# Editing a nanobody against a DUF3006 domain-containing protein

The target was a DUF3006 domain-containing protein from Cystobacterineae.

Target sequence, possibly a single domain: MIAVIDQLDDDWAVLSTEDGEVRRVPRSALPARAREGDAVELDTMQLDPAATERLRSEIAAARARARKKSEPPGDL

Starting nanobody, numbered sequentially rather than by an antibody scheme: QVQLQESGGGLVQAGGSLRLSCAVSGIAVSRIFVYWYRQAPGKQRELVAIIMGLNVTWYADSAKGRFTISRDNTKNTVYLQMDNLKPEDTAVYYCNAQYLRGDYWGQGTQVTVSS

Folding the sequences together gives this model.
């Protein structure tokens, strides 16, 4: 199961799964290089860089689609 | 309706061992993280151990090498094996789980370690 690091401070991390569940773990339960926005495999508690990159690409694509939809028609 | 119930506490001499149990109902214990906390009189509640995913564990420094957390999926129960107990391990021990944005706690079990 993949979760994203939503919040990360010196003591704690907050992980969110795709179905909206939350897991709180000590910062030291994650690799030292973990950053907010990284994907974590919950079975191993290791970073998943491929999942992180895939999620970042999907968010970027969704934001691009939303910008085109919300742009007003060209009146000028 | 997730419910947690601790058992296995008691009085033990220093150097002794106890095994605590956290019986979980309302959800399969394999689907959640289970935390053990403890609270001594006049102190803040402190995290002792976590069992995560595929039996990945975490221990506080005070517990490393002496405590072992484990899970039995068929009994839907998490255990905390405590060896080489010290008087400073005296506390009420609580199991905790988080599910569907709920925060669930057991009633606690008293552990008393005499010198």
């Amino acid at each position: 199961m993949i979760a994203v690091i939503d919040q990360l401070d010196d003591d704690w991390a907050v992980l969110s799964t795709e179905d909206g569940e939350v897991r709180r773990v000590p910062r030291s339960a994650l690799p030292a290089r973990a950053r907010e926005g990284d994907a974590v495999e919950l079975d191993t508690m290791q970073l998943d860089p491929a999942a992180t990159e895939r999620l970042r690409s999907e968010i970027a694509a969704a934001r691009a689609r939303a910008r085109k939809k919300s742009e007003p028609p060209g009146d000028l | 309706q997730v419910q947690l119930q601790e058992s296995g506490g008691g009085l033990v001499q220093a150097g002794g061992s106890l095994r605590l149990s956290c019986a979980v109902s309302g959800i399969a214990v394999s689907r959640i993280f289970v935390y053990w906390y403890r609270q001594a009189p006049g102190k803040q509640r402190e995290l002792v151990a976590i069992i995560m995913g595929l039996n990945v564990t975490w221990y506080a420094d005070s517990a490393k090498g002496r405590f072992t957390i484990s899970r039995d999926n068929t009994k839907n129960t998490v255990y905390l094996q405590m060896d080489n107990l010290k008087p400073e391990d005296t506390a009420v021990y609580y199991c905790n789980a988080q599910y569907l944005r709920g925060d669930y706690w057991g009633q606690g079990t008293q552990v008393t370690v005499s010198s």

All structures and binding effects described here were computed, not measured.

## Trial 1: R31N and V56Y

The predicted verdict on R31N with V56Y was much worse binding than the starting nanobody, the first template. In the binder's CDR1, R31 had made a backbone hydrogen bond to target R23, while V56 in CDR2 lay against target T44 and M45. The variant could not be placed reliably, and neither edit could be blamed alone.

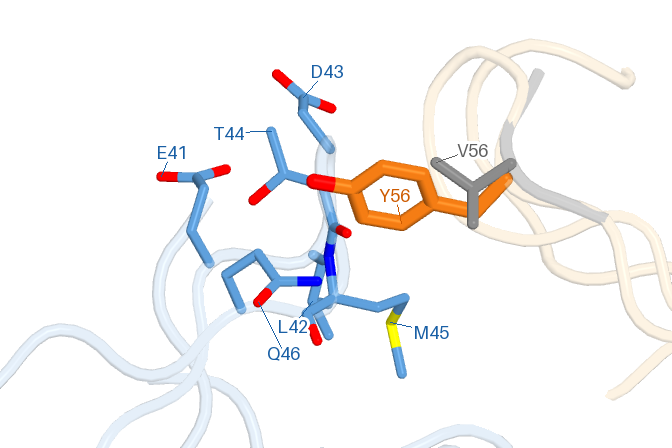
V56Y overlaid on the template's pose near target T44 and M45, with the old side chain gray, the new one orange and target residues blue. Only one of the repeated predictions is pictured each time, with dashes for its possible hydrogen bonds; the text follows the consensus of the predictions, so the two can differ.

## Trial 2: L100H

Modeling L100H suggested far poorer binding. In CDR3, L100 had rested against target E21 and made a backbone hydrogen bond to it. The more polar, rigid histidine may have fitted that glutamate's carbon chain less well, though no dependable pose emerged to show this.

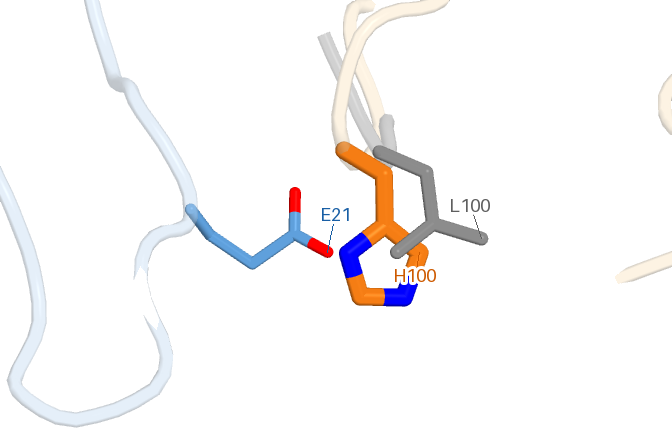
L100H overlaid on the template's pose beside target E21.

## Trial 3: I50V

Predicted affinity after I50V was reduced. I50 in CDR2 had leaned on the ring of target P26, and the variant's placement was uncertain. Valine is also hydrophobic but one carbon smaller, so this contact may have depended on reach.

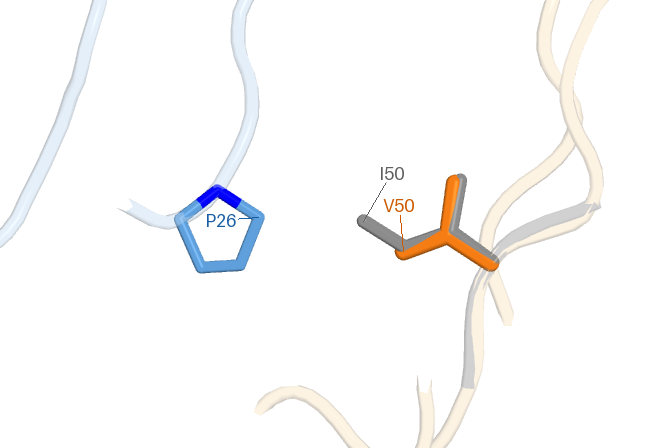
I50V overlaid on the template's pose beside target P26.

## Trial 4: G53L

The model suggested that G53L greatly loosened binding relative to the template. G53 in CDR2 had only grazed target L42 and D43, and no convincing complex was found with leucine. Glycine probably allowed a close approach or a loop shape that a bulky residue could not.

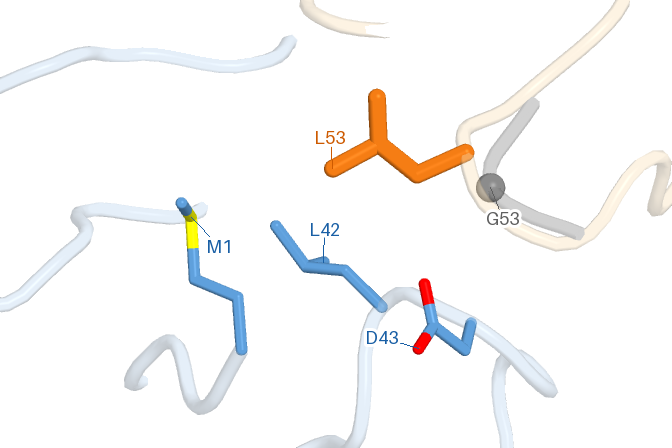
G53L overlaid on the template's pose near target M1, L42 and D43.

## Trial 5: L54R

After L54R, computed affinity was much higher. L54 in CDR2 had lain against target D43, their backbones joined by a hydrogen bond. Arginine kept both interactions and added a salt bridge to D43. A positive side chain apparently suited this acidic loop residue better than a hydrocarbon did. The variant became the template.

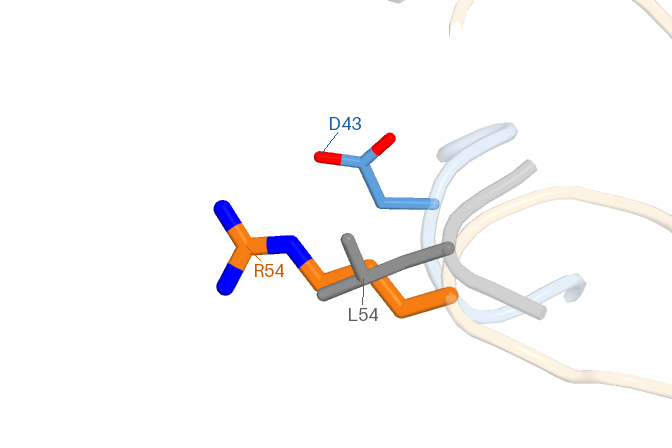
L54R beside target D43.

## Trial 6: F33N

The F33N substitution was predicted to reduce affinity sharply. F33 in CDR1 had nestled against target R23, V25, L42 and M45, a largely nonpolar patch. Small, polar asparagine presumably could not cover that surface, and the variant had no well-defined pose.

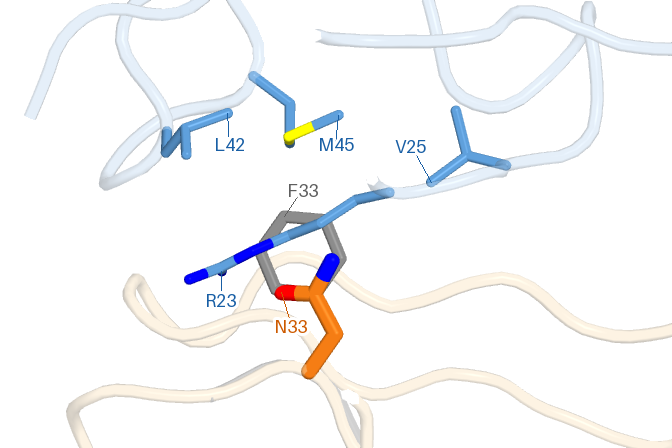
F33N overlaid on the template's pose among target R23, V25, L42 and M45.

## Trial 7: R54Y and Y99H

For R54Y with Y99H, the computed verdict was much worse binding. The nanobody adopted a different pose. Its residue 54 left target D43, instead meeting target I2, A3, V4, T17, E18 and L55 and pairing backbones with E18. In CDR3, Y99 had only brushed target E21 in this template, and H99 found no lasting partner. The tyrosine's new contacts did not mean a better interface, although the effects of the two edits could not be separated.

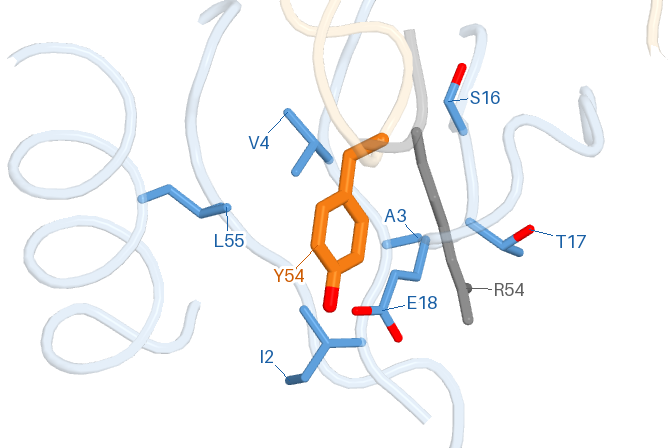
R54Y near target I2, A3, V4, T17, E18 and L55, with the template overlaid on the variant's pose.

## Trial 8: Y99K

Modeling Y99K suggested essentially unchanged binding. Lysine replaced the tyrosine's glancing contact with a salt bridge to target E21. The cost of taking both charges partly out of water may have offset their attraction. The edit was not carried forward.

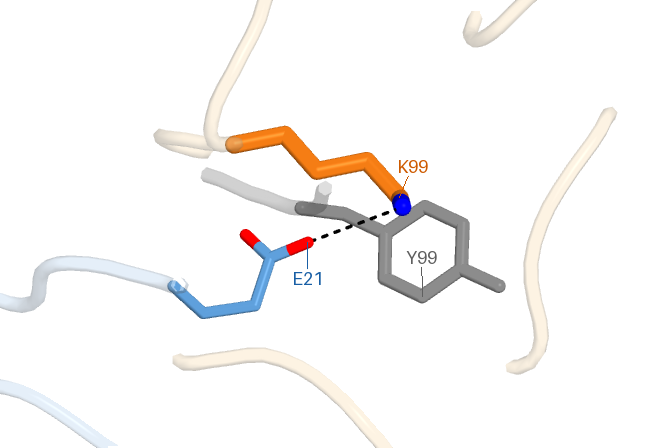
Y99K beside target E21.

## Trial 9: W58I

Expected affinity after W58I was greatly reduced. W58 in CDR2 had covered target P26 and A29 and hydrogen-bonded to target S28. Isoleucine has neither a broad ring nor a side-chain donor, which may explain why no reliable pose was found.

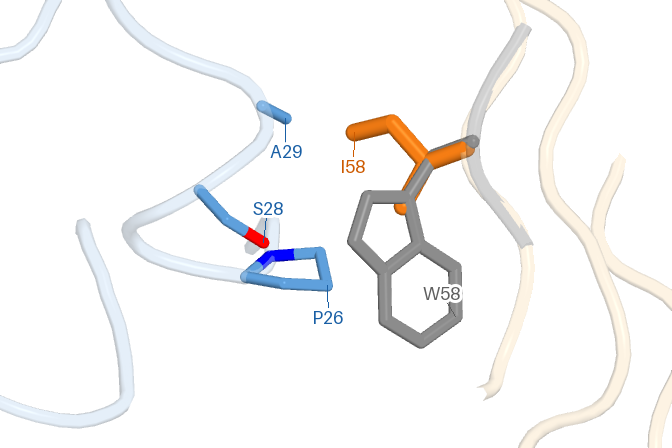
W58I overlaid on the template's pose near target P26, S28 and A29.

## Trial 10: F33M and Y99W

Against the template, F33M with Y99W loosened modeled binding considerably. The variant's position on the target was unresolved. F33 had occupied the nonpolar patch around target V25 and M45, whereas Y99 hardly reached target E21. Loss of the phenyl ring was thus the likelier cause, but neither edit was tested alone.

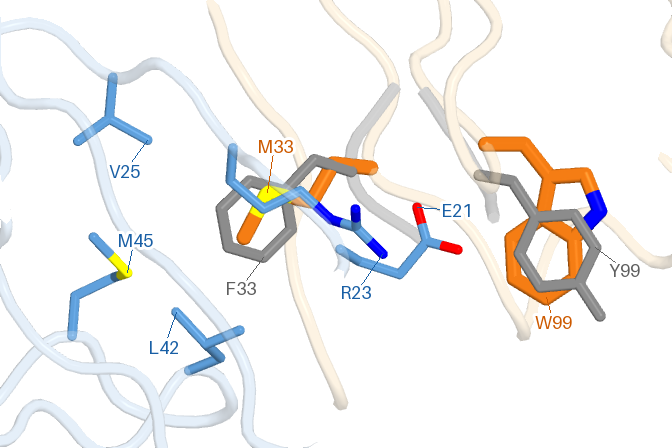
F33M and Y99W with target E21, R23, V25, L42 and M45.

## Trial 11: R54K and Y99N

After R54K with Y99N, predicted affinity was higher. K54 retained the backbone hydrogen bond and packing with target D43, but not the salt bridge. N99, like the tyrosine, only skimmed target E21, while the binder's L100 gained contact with target G20.

Lysine may have preserved a looser attraction to D43, and CDR3 may have settled more favorably, but neither edit could be credited separately. Both were carried into the new template.

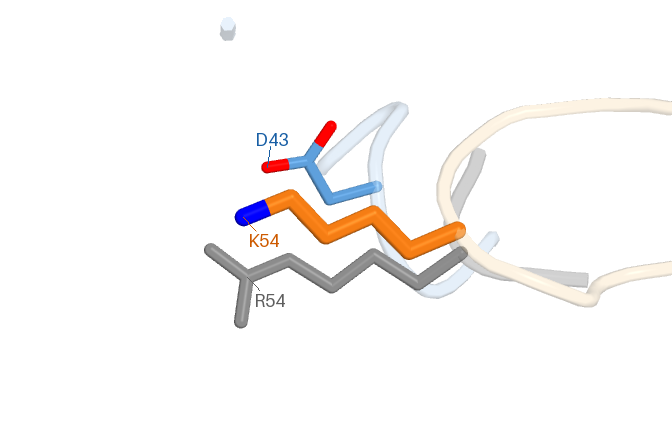
R54K beside target D43.

## Trial 12: Y35I and G53R

The Y35I and G53R substitutions together were predicted to reduce affinity severely. Y35 in CDR1 had lain against target R24 and hydrogen-bonded to its backbone, and G53 had lightly touched target L42 and D43. No trustworthy pose remained. Loss of the tyrosine, crowding at the glycine site or both could have been responsible.

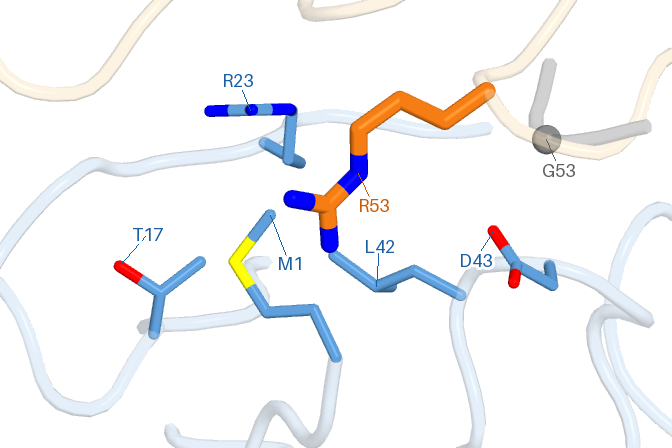
G53R overlaid on the template's pose near target M1, T17, R23, L42 and D43.

## Trial 13: F33D

The predicted verdict on F33D was far weaker binding. In this template, F33 had sat against target R23, V25 and M45. Aspartate might in principle have paired with that arginine, but no clear binding mode appeared. Removing the ring and placing a charge by nonpolar side chains probably outweighed any attraction.

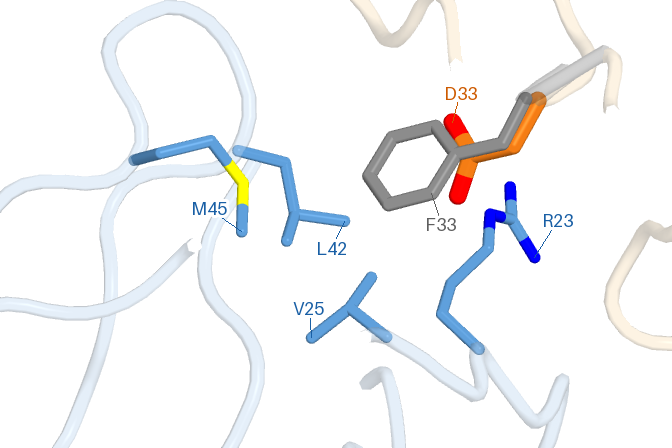
F33D overlaid on the template's pose among target R23, V25, L42 and M45.

## Trial 14: I32Y and F33V

Modeling I32Y with F33V pointed to much poorer binding. The pose changed: V33 merely grazed target A62, away from the patch F33 had covered. In CDR1, I32 had scarcely touched target R23, and Y32 held no consistent contact. Valine may have been too small to anchor the loop, though the added tyrosine could also have interfered.

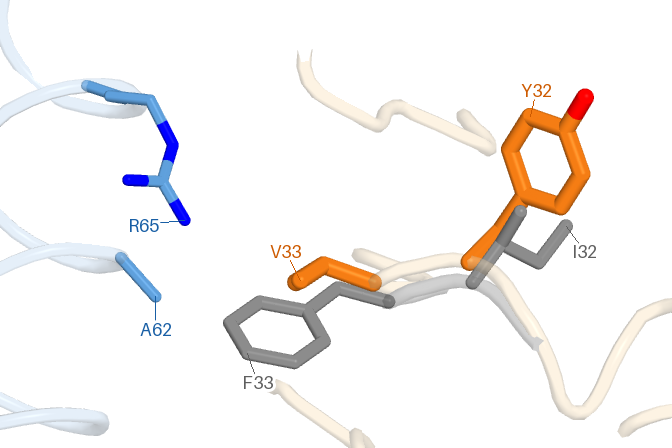
F33V and I32Y near target A62 and R65, with the template overlaid on the variant's pose.

## Trial 15: G53L and L100N

Computed affinity after G53L with L100N fell steeply. G53 had bordered target L42 and D43, and L100 had rested on target G20 and E21. The nanobody took a different pose, in which neither new residue stayed in contact. G53L alone had been very unfavorable in an earlier template, so it might have sufficed here, leaving the effect of L100N unknown.

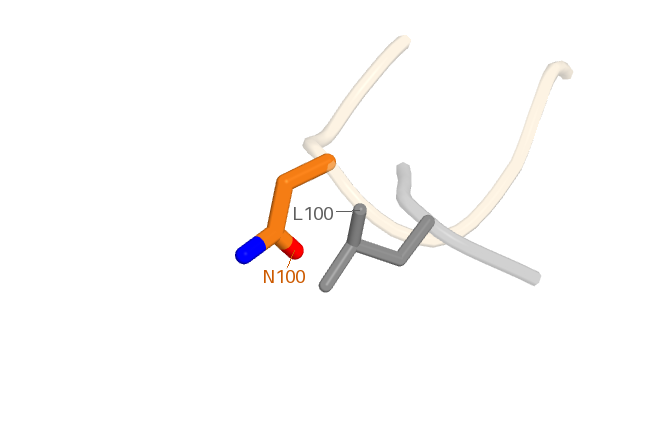
L100N with the template overlaid on the variant's pose and no target residue close enough to draw.

## Trial 16: W58L

The model indicated that W58L made binding much looser than in the template. The tryptophan's contacts with target P26, S28 and A29 gave way to an uncertain placement. Leucine fared as isoleucine had, suggesting that hydrophobicity alone was not enough at this site.

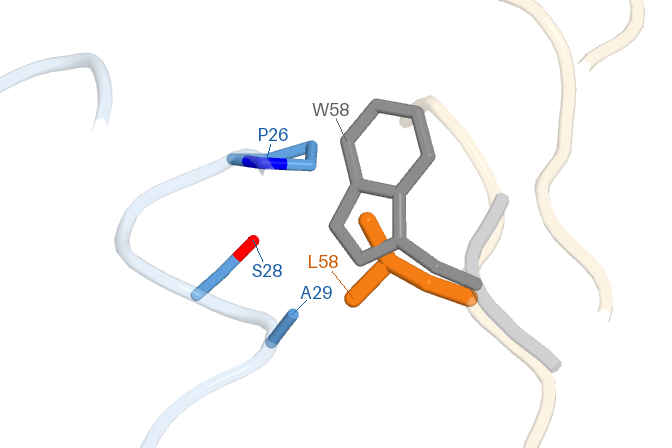
W58L with target P26, S28 and A29.

## Trial 17: R31W and Q98V

After R31W with Q98V, expected affinity was lower. R31's backbone hydrogen bond to target R23 disappeared, leaving W31 only a marginal contact. In CDR3, Q98 had brushed target V22, while V98 had no stable partner. The missing hydrogen bond was a plausible cause, but Q98V could have contributed.

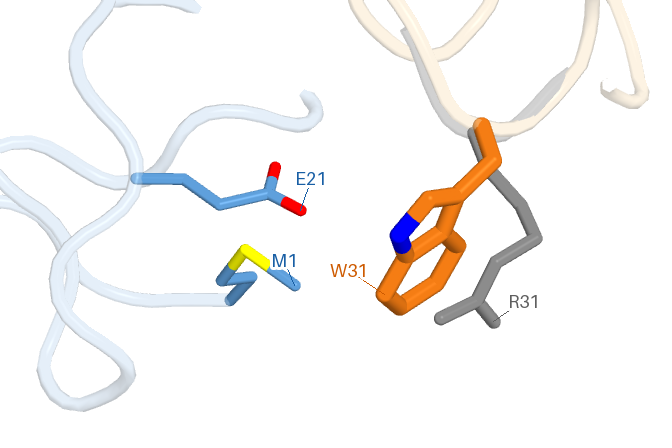
R31W near target M1 and E21.

## Trial 18: F33R

The F33R substitution greatly reduced predicted affinity. No credible pose replaced the one in which the phenyl ring had met target R23, V25 and M45. Arginine is large, but its charge was probably ill suited both to the nonpolar residues and to the like charge of target R23.

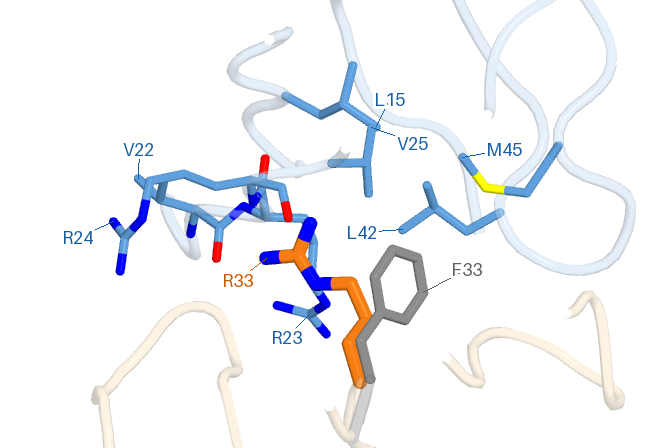
F33R overlaid on the template's pose near target R23, V25, L42 and M45.

## The final design

The best design came from trial 11 and differed from the start by L54K and Y99N. It was predicted to bind far better than the starting nanobody, with moderate confidence in the modeled interface.

Final sequence: QVQLQESGGGLVQAGGSLRLSCAVSGIAVSRIFVYWYRQAPGKQRELVAIIMGKNVTWYADSAKGRFTISRDNTKNTVYLQMDNLKPEDTAVYYCNAQNLRGDYWGQGTQVTVSS

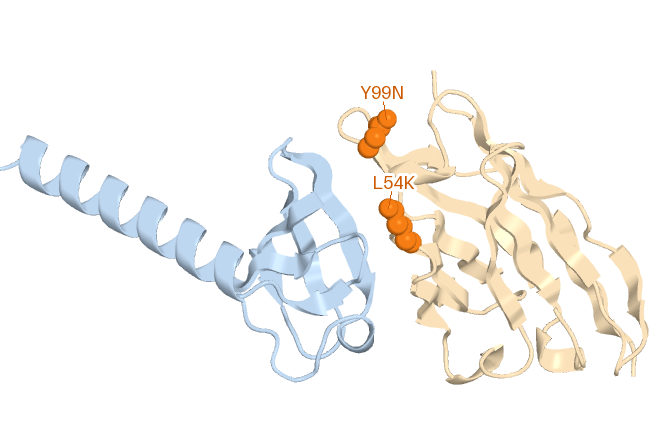
The whole final complex, with the target pale blue, the binder pale orange and the side chains changed by L54K and Y99N as orange spheres.

## What the predictions favored

The predictions favored two aromatic anchors on the binder: F33 against target R23, V25 and M45, and W58 across target P26 and A29 with a hydrogen bond to S28. Polar or charged replacements at 33 and aliphatic ones at 58 were strongly disfavored. Methionine and valine at 33 also fared badly, though only tested alongside other edits.

Around these anchors, the binder's L47 met target W12 and P26, I50 met P26, M52 met M45, and V56 met T44 and M45. In this hydrophobic rim, even trimming I50 to valine was costly. Leucine was much preferred to histidine at binder position 100, by target E21, and glycine to leucine at 53. The best design also kept the hydrogen bonds from its R31 and Y35 to target R23 and R24, although their separate worth was untested.

The clearest gain came at binder position 54, where the models favored a long, positive side chain beside target D43 with the backbone pairing intact. A salt bridge was not itself the goal, since the best design lacked one there and adding one at binder position 99 made little difference. Overall, the predictions favored matching charge at D43 while avoiding loss of the aromatic anchors or added bulk at the binder's G53.